# Replacing side chains on a minibinder against a cupin

The starting design is a 92-residue minibinder that lays a short strand and two helices against a cupin from Micrococcales, possibly one domain of a larger protein.

Target: MSAFEVYKVELPAGASTEPHDHLSDEVEDVYAIVRGSGWLVVDEQHTALTVGHFVAVTKESTRYVIAGENGCDLVAICA

Starting design: SVYFFSVNDDENNEKMVSVLEEFLDVLANGEGISSKEHKIFIVKIVIGKMKSLEKVLEKEIKKDPSAKLKKLKKSIKKLIRRAEKILKELQQ

Predicted structure:
Amino acid sequence: MSAFEVYKVELPAGASTEPHDHLSDEVEDVYAIVRGSGWLVVDEQHTALTVGHFVAVTKESTRYVIAGENGCDLVAICA
Amino acid sequence: SVYFFSVNDDENNEKMVSVLEEFLDVLANGEGISSKEHKIFIVKIVIGKMKSLEKVLEKEIKKDPSAKLKKLKKSIKKLIRRAEKILKELQQ
């Protein structure tokens, strides 16, 4: 089993995470938005994110998060 | 910040548990934009991931029955029970 990874990510306004996929490790990511707002970008499709929003992203998709004007904090489980 | 399971990194493992607790806190609130059905889907995935980690811990404890690994397994088992309770409540 690959490492079980969790993230706490705190993005200031306008910041974004680095685009990536999980093709090599067959991991499905799940995110929970804990503060602020932003957008999840999956293969160029934008989905609005607010507090309490949960997302699952398949291993093949390239994903990243863009923080909105008040920033965006999220927690993620990647395993 | 990134926190992952490591046999020899207790501080990192405790932070990992704390982030998992925060994830479950958001699921348990019952408020927000996500539907009940979507939350059920997400919590089932989280339970599966934590059960996989528990199996890895069982193997590592058989190799080296350290108190630190046993404590971590106990923490993960508690989180699994909490997540299963959340799932049960969502399904009512």

The binder's strand pairs with the target's backbone at Val6 and Lys8. Its first helix covers a hydrophobic patch that includes target Phe4, Val6, Phe54, Val75 and Ile77, and its second runs from target Phe54 past Ala79 to Met1. All structures and binding outcomes here come from computation, not measurement.

## G32F

Binder Gly32, in a loop, makes no lasting target contact. Would phenylalanine there give a stronger or weaker binder? Weaker, by prediction. The ring reaches target Phe54, but binder Tyr3 and Glu22 lose contacts. The loop may need glycine's flexibility.

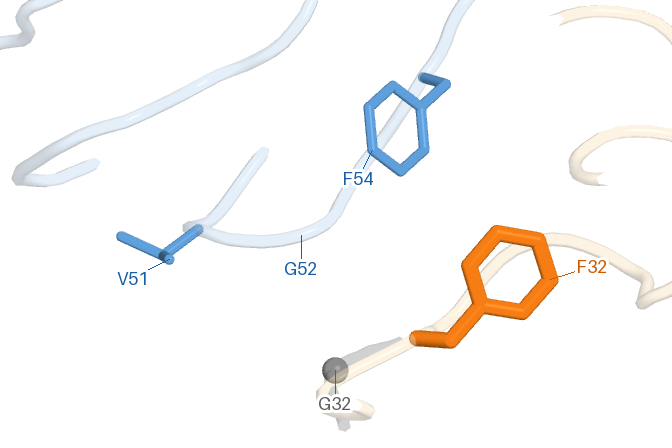
G32F beside target Val51, Gly52 and Phe54, with the old side chain gray, the new one orange and target residues blue. Throughout, dashed lines are the polar contacts of just the one model drawn; some don't hold up in repeat predictions, and the text doesn't count them.

## F23V

Binder Phe23, on the first helix, touches target Val30, Tyr31, Ala32, Phe54, Val75 and Ile77. What does valine do to the interaction? It tightens the modelled interaction, and this variant becomes the running best. Valine keeps only target Phe54, Val75 and Ile77, while the binder's strand slides toward target Val9 and Glu10. The gain may reflect that rearrangement more than the smaller side chain itself.

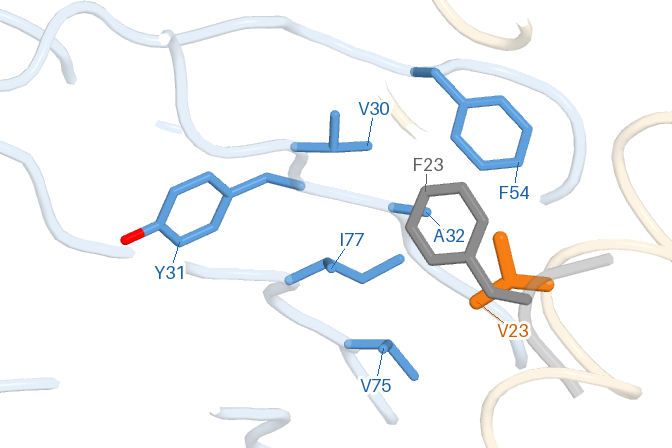
F23V among target Val30, Tyr31, Ala32, Phe54, Val75 and Ile77.

## I33P

Binder Ile33, in a loop, rests against target His53. Is a proline variant a stronger or weaker candidate? Weaker, the prediction suggests. Proline touches target Gly52 as well as His53, and the binder's strand slips back from target Glu10. A stiffer loop may fit this particular design poorly.

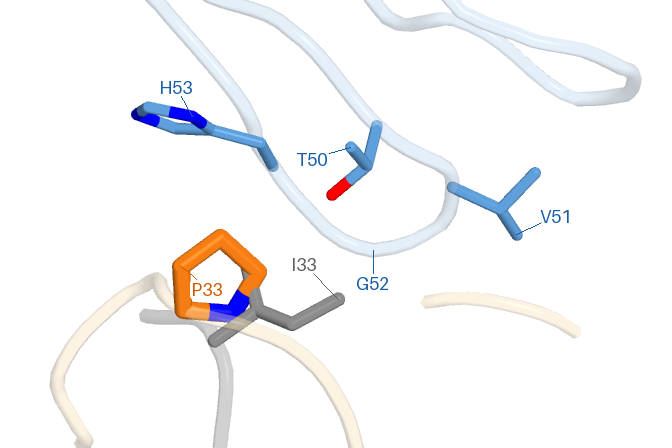
I33P near target Gly52 and His53.

## F5P + I42V + K49A

Binder Phe5 hydrogen-bonds to the backbone of target Val6, and binder Ile42 touches target Phe54 and Ala56. Binder Lys49 lies along target Phe4, Ile77 and Ala79, bonding to the target's Glu28 backbone and Asp29 side chain. Would these replacements strengthen or weaken binding? Predicted binding is far weaker, with no reliable placement of the binder. Proline cannot donate a backbone hydrogen bond and alanine lacks lysine's reach and charge, but the blame cannot be divided.

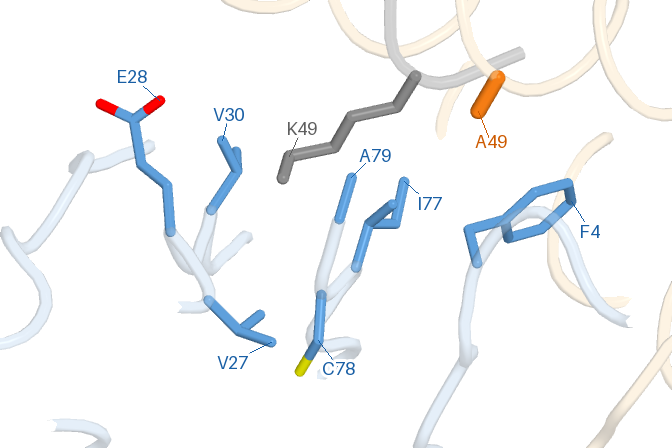
K49A near target Phe4, Glu28, Ile77 and Ala79.

## V56A

Binder Val56, on the second helix, grazes target Met1. What does alanine do to the interaction? It loosens the computed interaction greatly. Binder Ala56 and Glu60 both meet target Met1, while binder Ser1 loses a hydrogen bond to target Glu10 and binder Val46 leaves target Val30. These small shifts hardly explain so large a loss.

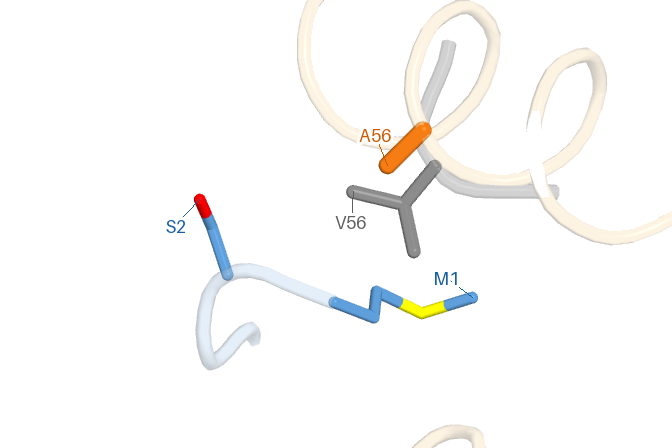
V56A beside target Met1 and Ser2.

## L20S + E22H + K49Y

Binder Leu20 covers target Phe4, Val6 and Ile77, binder Glu22 forms a salt bridge with target Lys8, and binder Lys49 bonds to target Glu28 and Asp29. Is this variant a stronger or weaker candidate? Far weaker in prediction, and its position is uncertain. A polar serine on a hydrophobic patch and the removal of charge pairs could each contribute.

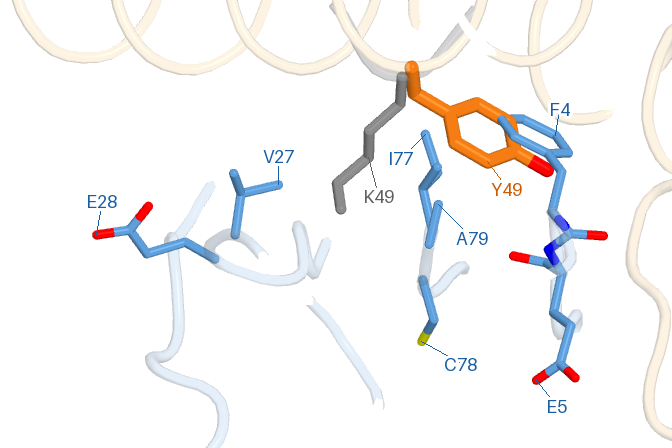
K49Y laid onto the earlier design's pose, near target Phe4, Glu28, Ile77 and Ala79.

## F4R + I45R

Binder Phe4 touches target Glu5 and Tyr7, and binder Ile45 touches target Val30. Would arginines at both give a stronger or weaker binder? Weaker, as modelled. Arg4 pairs with target Glu5 and Arg45 with target Glu28, but binder Leu20 and Lys49 leave target Phe4. Here the salt bridges may not repay the lost hydrophobic contact.

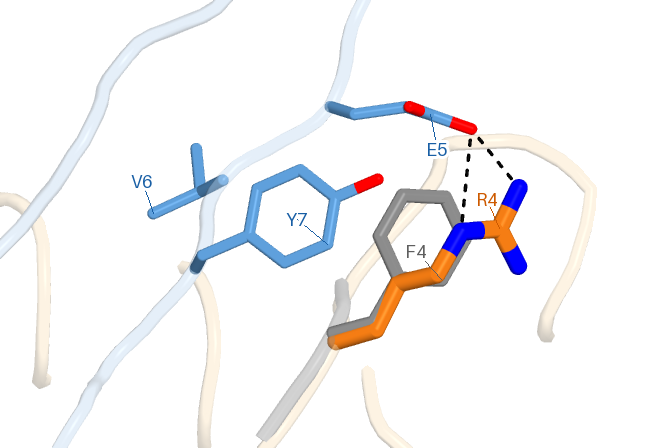
F4R beside target Glu5, Val6 and Tyr7.

## M16W + S34T + I42N

Binder Met16 lies on target Phe4 and Val6, binder Ser34 bonds to the backbone of target Gly52, and binder Ile42 meets target Phe54 and Ala56. What happens to the interaction? It is predicted to loosen sharply, leaving no dependable pose. Tryptophan may crowd its site, and polar asparagine probably suits a hydrophobic surface poorly, though neither is tested alone.

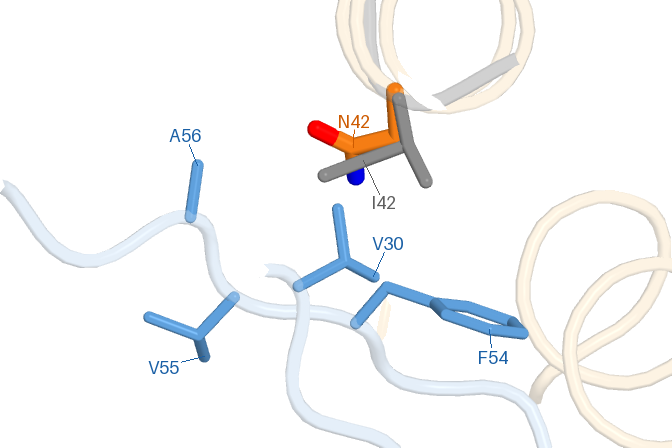
I42N laid onto the earlier design's pose, near target Val30, Phe54, Val55 and Ala56.

## F41M + K59A

On the second helix, binder Phe41 sits against target Ala56 and binder Lys59 brushes target Met1. Is this variant a stronger or weaker candidate? Much weaker, by computation. Met41 only skims target Ala56, Ala59 has no lasting contact, and the binder's strand retreats from target Glu10. Losing the ring's coverage may be part of the cause.

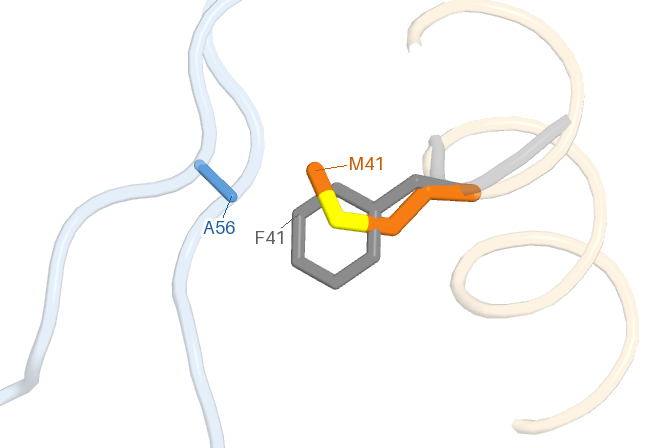
F41M beside target Ala56.

## K49L + L53W

Binder Lys49 combines hydrophobic contact with bonds to target Glu28 and Asp29, and binder Leu53 touches target Phe4. Would these replacements make a stronger or weaker binder? Far weaker, in a prediction that settles on no clear pose. Leucine cannot make lysine's polar bonds, and tryptophan may be too bulky.

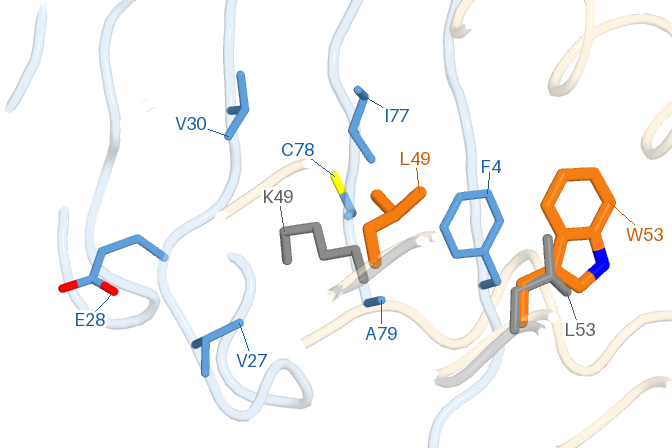
K49L + L53W laid onto the earlier design's pose, near target Phe4, Glu28, Ile77 and Ala79.

## S1A + L53F

Binder Ser1 hydrogen-bonds with target Glu10, and binder Leu53 meets target Phe4. What does this pair do to the interaction? It loosens the predicted interaction considerably. Phe53 still touches target Phe4, but Ala1 pairs with target Lys8 instead, and binder Phe5 loses its bond to target Val6. Disturbed strand pairing or a crowding ring could be responsible.

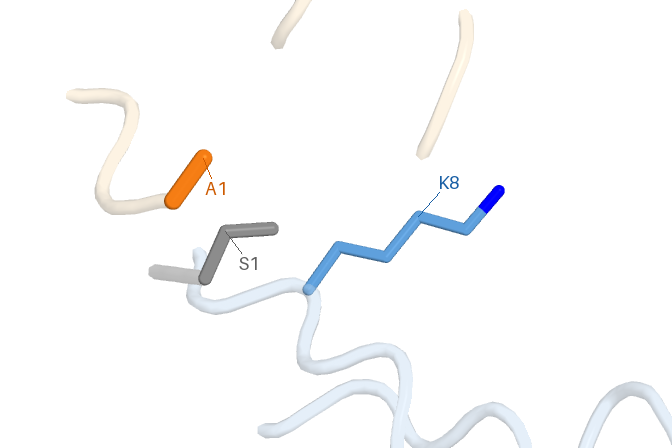
S1A beside target Lys8, with the old binder laid onto the new pose.

## V7M

Binder Val7, in a loop, lightly touches target Phe4. Is a methionine variant a stronger or weaker candidate? Far weaker, the model indicates. Methionine finds no steady partner, binder Ser1 loses a bond to target Glu10, and binder Lys49 gains one to target Ala79. The contacts leave the size of this loss unexplained.

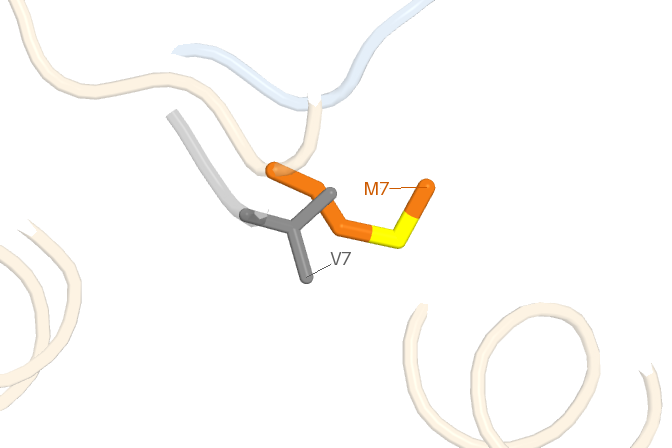
V7M, with no target residue close enough to be drawn.

## V23F + I33P + I45R

Binder Val23 touches target Phe54, Val75 and Ile77, binder Ile33 meets target His53, and binder Ile45 meets target Val30. Would these replacements give a stronger or weaker binder? Stronger, by prediction, and all three enter the running best. Phe23 regains target Val30, Tyr31 and Ala32, Pro33 adds target Gly52, Arg45 pairs with target Glu28, and the strand resumes its original pairing. Each of these residues previously belonged to a less favored design, so their value probably depends on the combination.

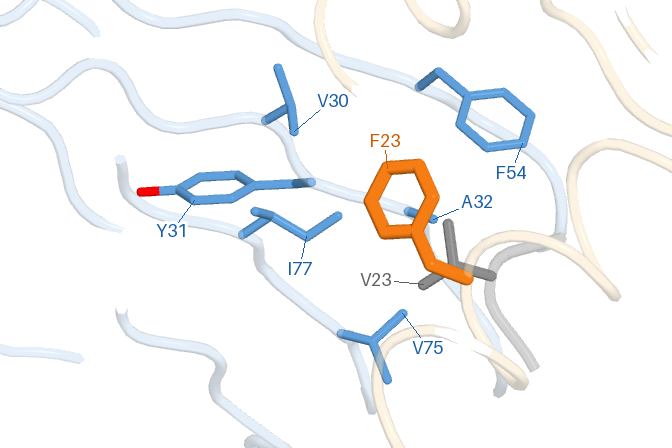
V23F among target Val30, Tyr31, Ala32, Phe54, Val75 and Ile77.

## E31D + M50E

Binder Glu31 grazes target Gly52, and binder Met50 grazes target Phe4. What do these replacements do to the interaction? Nothing notable; the modelled interaction holds, and the running best stays. Asp31 loses its faint contact and Glu50 keeps one, suggesting that both positions are peripheral.

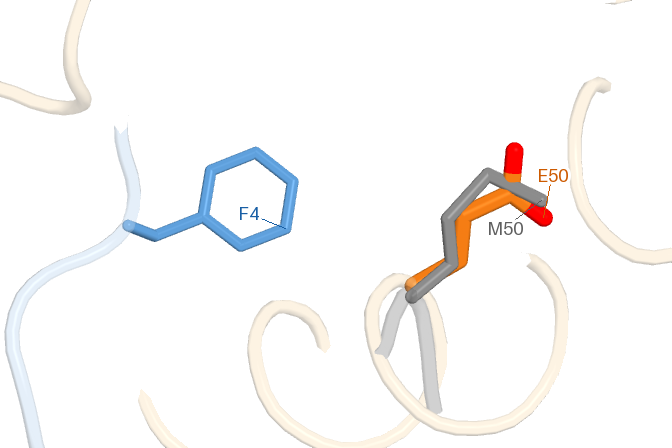
M50E beside target Phe4.

## F5V + V19L

Binder Phe5 touches target Met1 and bonds to the backbone of target Phe4, while binder Val19 sits on target Val6 and Val75. Is this variant a stronger or weaker candidate? Stronger, the prediction suggests, making it the running best. Val5 has no lasting target contact, while Leu19 spans target Val6, Tyr7 and Lys8. Leucine's reach and its preference for helices may help, although neither replacement is isolated.

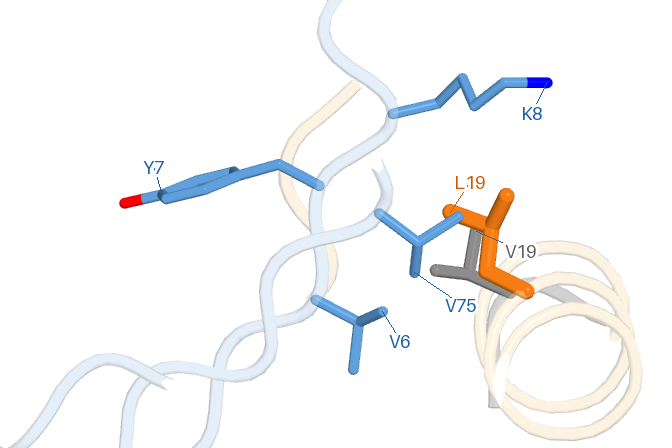
V19L among target Val6, Tyr7, Lys8 and Val75.

## S1Q + F4R

Binder Ser1 pairs with the backbone of target Lys8, and binder Phe4 touches target Glu5. Would these replacements strengthen or weaken binding? Neither; predicted binding is comparable, and they are not kept. Gln1 just reaches target Glu10 and Arg4 skims target Tyr7. The rest of this interface may be enough to tolerate a looser strand.

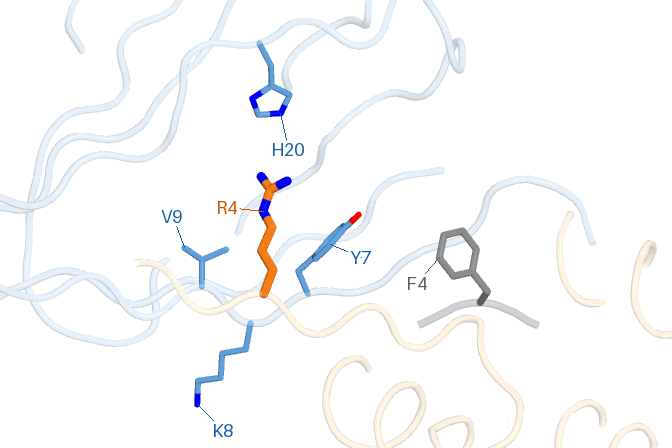
F4R near target Tyr7, Lys8, Val9 and His20, with the old binder laid onto the new pose.

## M50F

Binder Met50 is in slight contact with target Phe4. What does phenylalanine do to the interaction? Little; the computed interaction holds, and the running best is unchanged. The ring settles against target Phe4 while binder Leu19 leaves target Tyr7, perhaps an even trade.

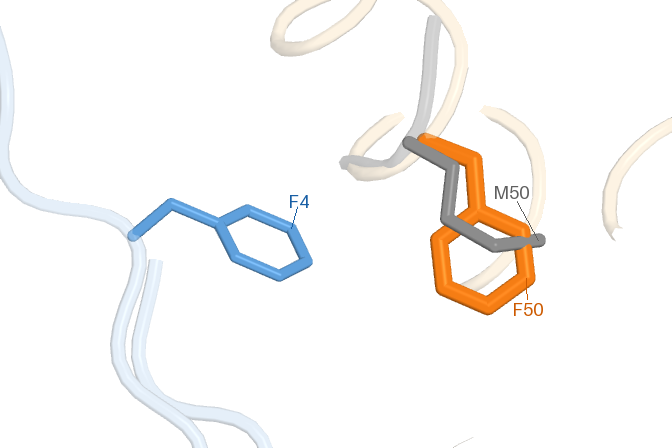
M50F beside target Phe4.

## What this target wants from a binder

The best design overall carries F5V + V19L + I33P + I45R. It has a confidently modelled interface and is predicted to bind far better than the start.

Final design: SVYFVSVNDDENNEKMVSLLEEFLDVLANGEGPSSKEHKIFIVKRVIGKMKSLEKVLEKEIKKDPSAKLKKLKKSIKKLIRRAEKILKELQQ

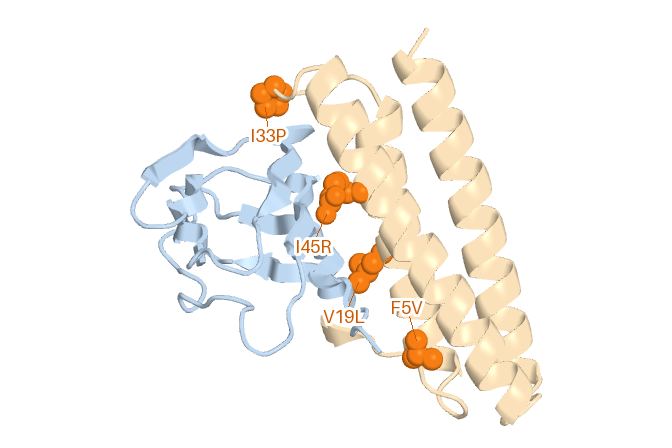
The final complex, with the target pale blue, the binder pale orange and side chains that differ from the start as orange spheres.

The predictions favor a strand paired with target Val6 and Lys8, alongside hydrophobic helix residues. Binder Met16, Leu19 and Leu20 cover the area around target Val6, binder Phe23 and Ile42 cover target Val30 and Phe54, and binder Leu53 and Val56 reach target Phe4 and Met1. Position 23 accepts valine or phenylalanine, depending on context. Charges border this surface, with binder Glu22 facing target Lys8 and binder Arg45 and Lys49 facing target Glu28. Binder Pro33 and Arg45 are favored as a combination with Phe23, while position 50 is tolerant.

Single replacements argue against phenylalanine at binder position 32, methionine at 7 and alanine at 56. Combined replacements argue, less directly, against removing binder Lys49 or Phe41, placing polar residues at 20 or 42, or enlarging Leu53. An added contact alone is a poor guide to predicted binding.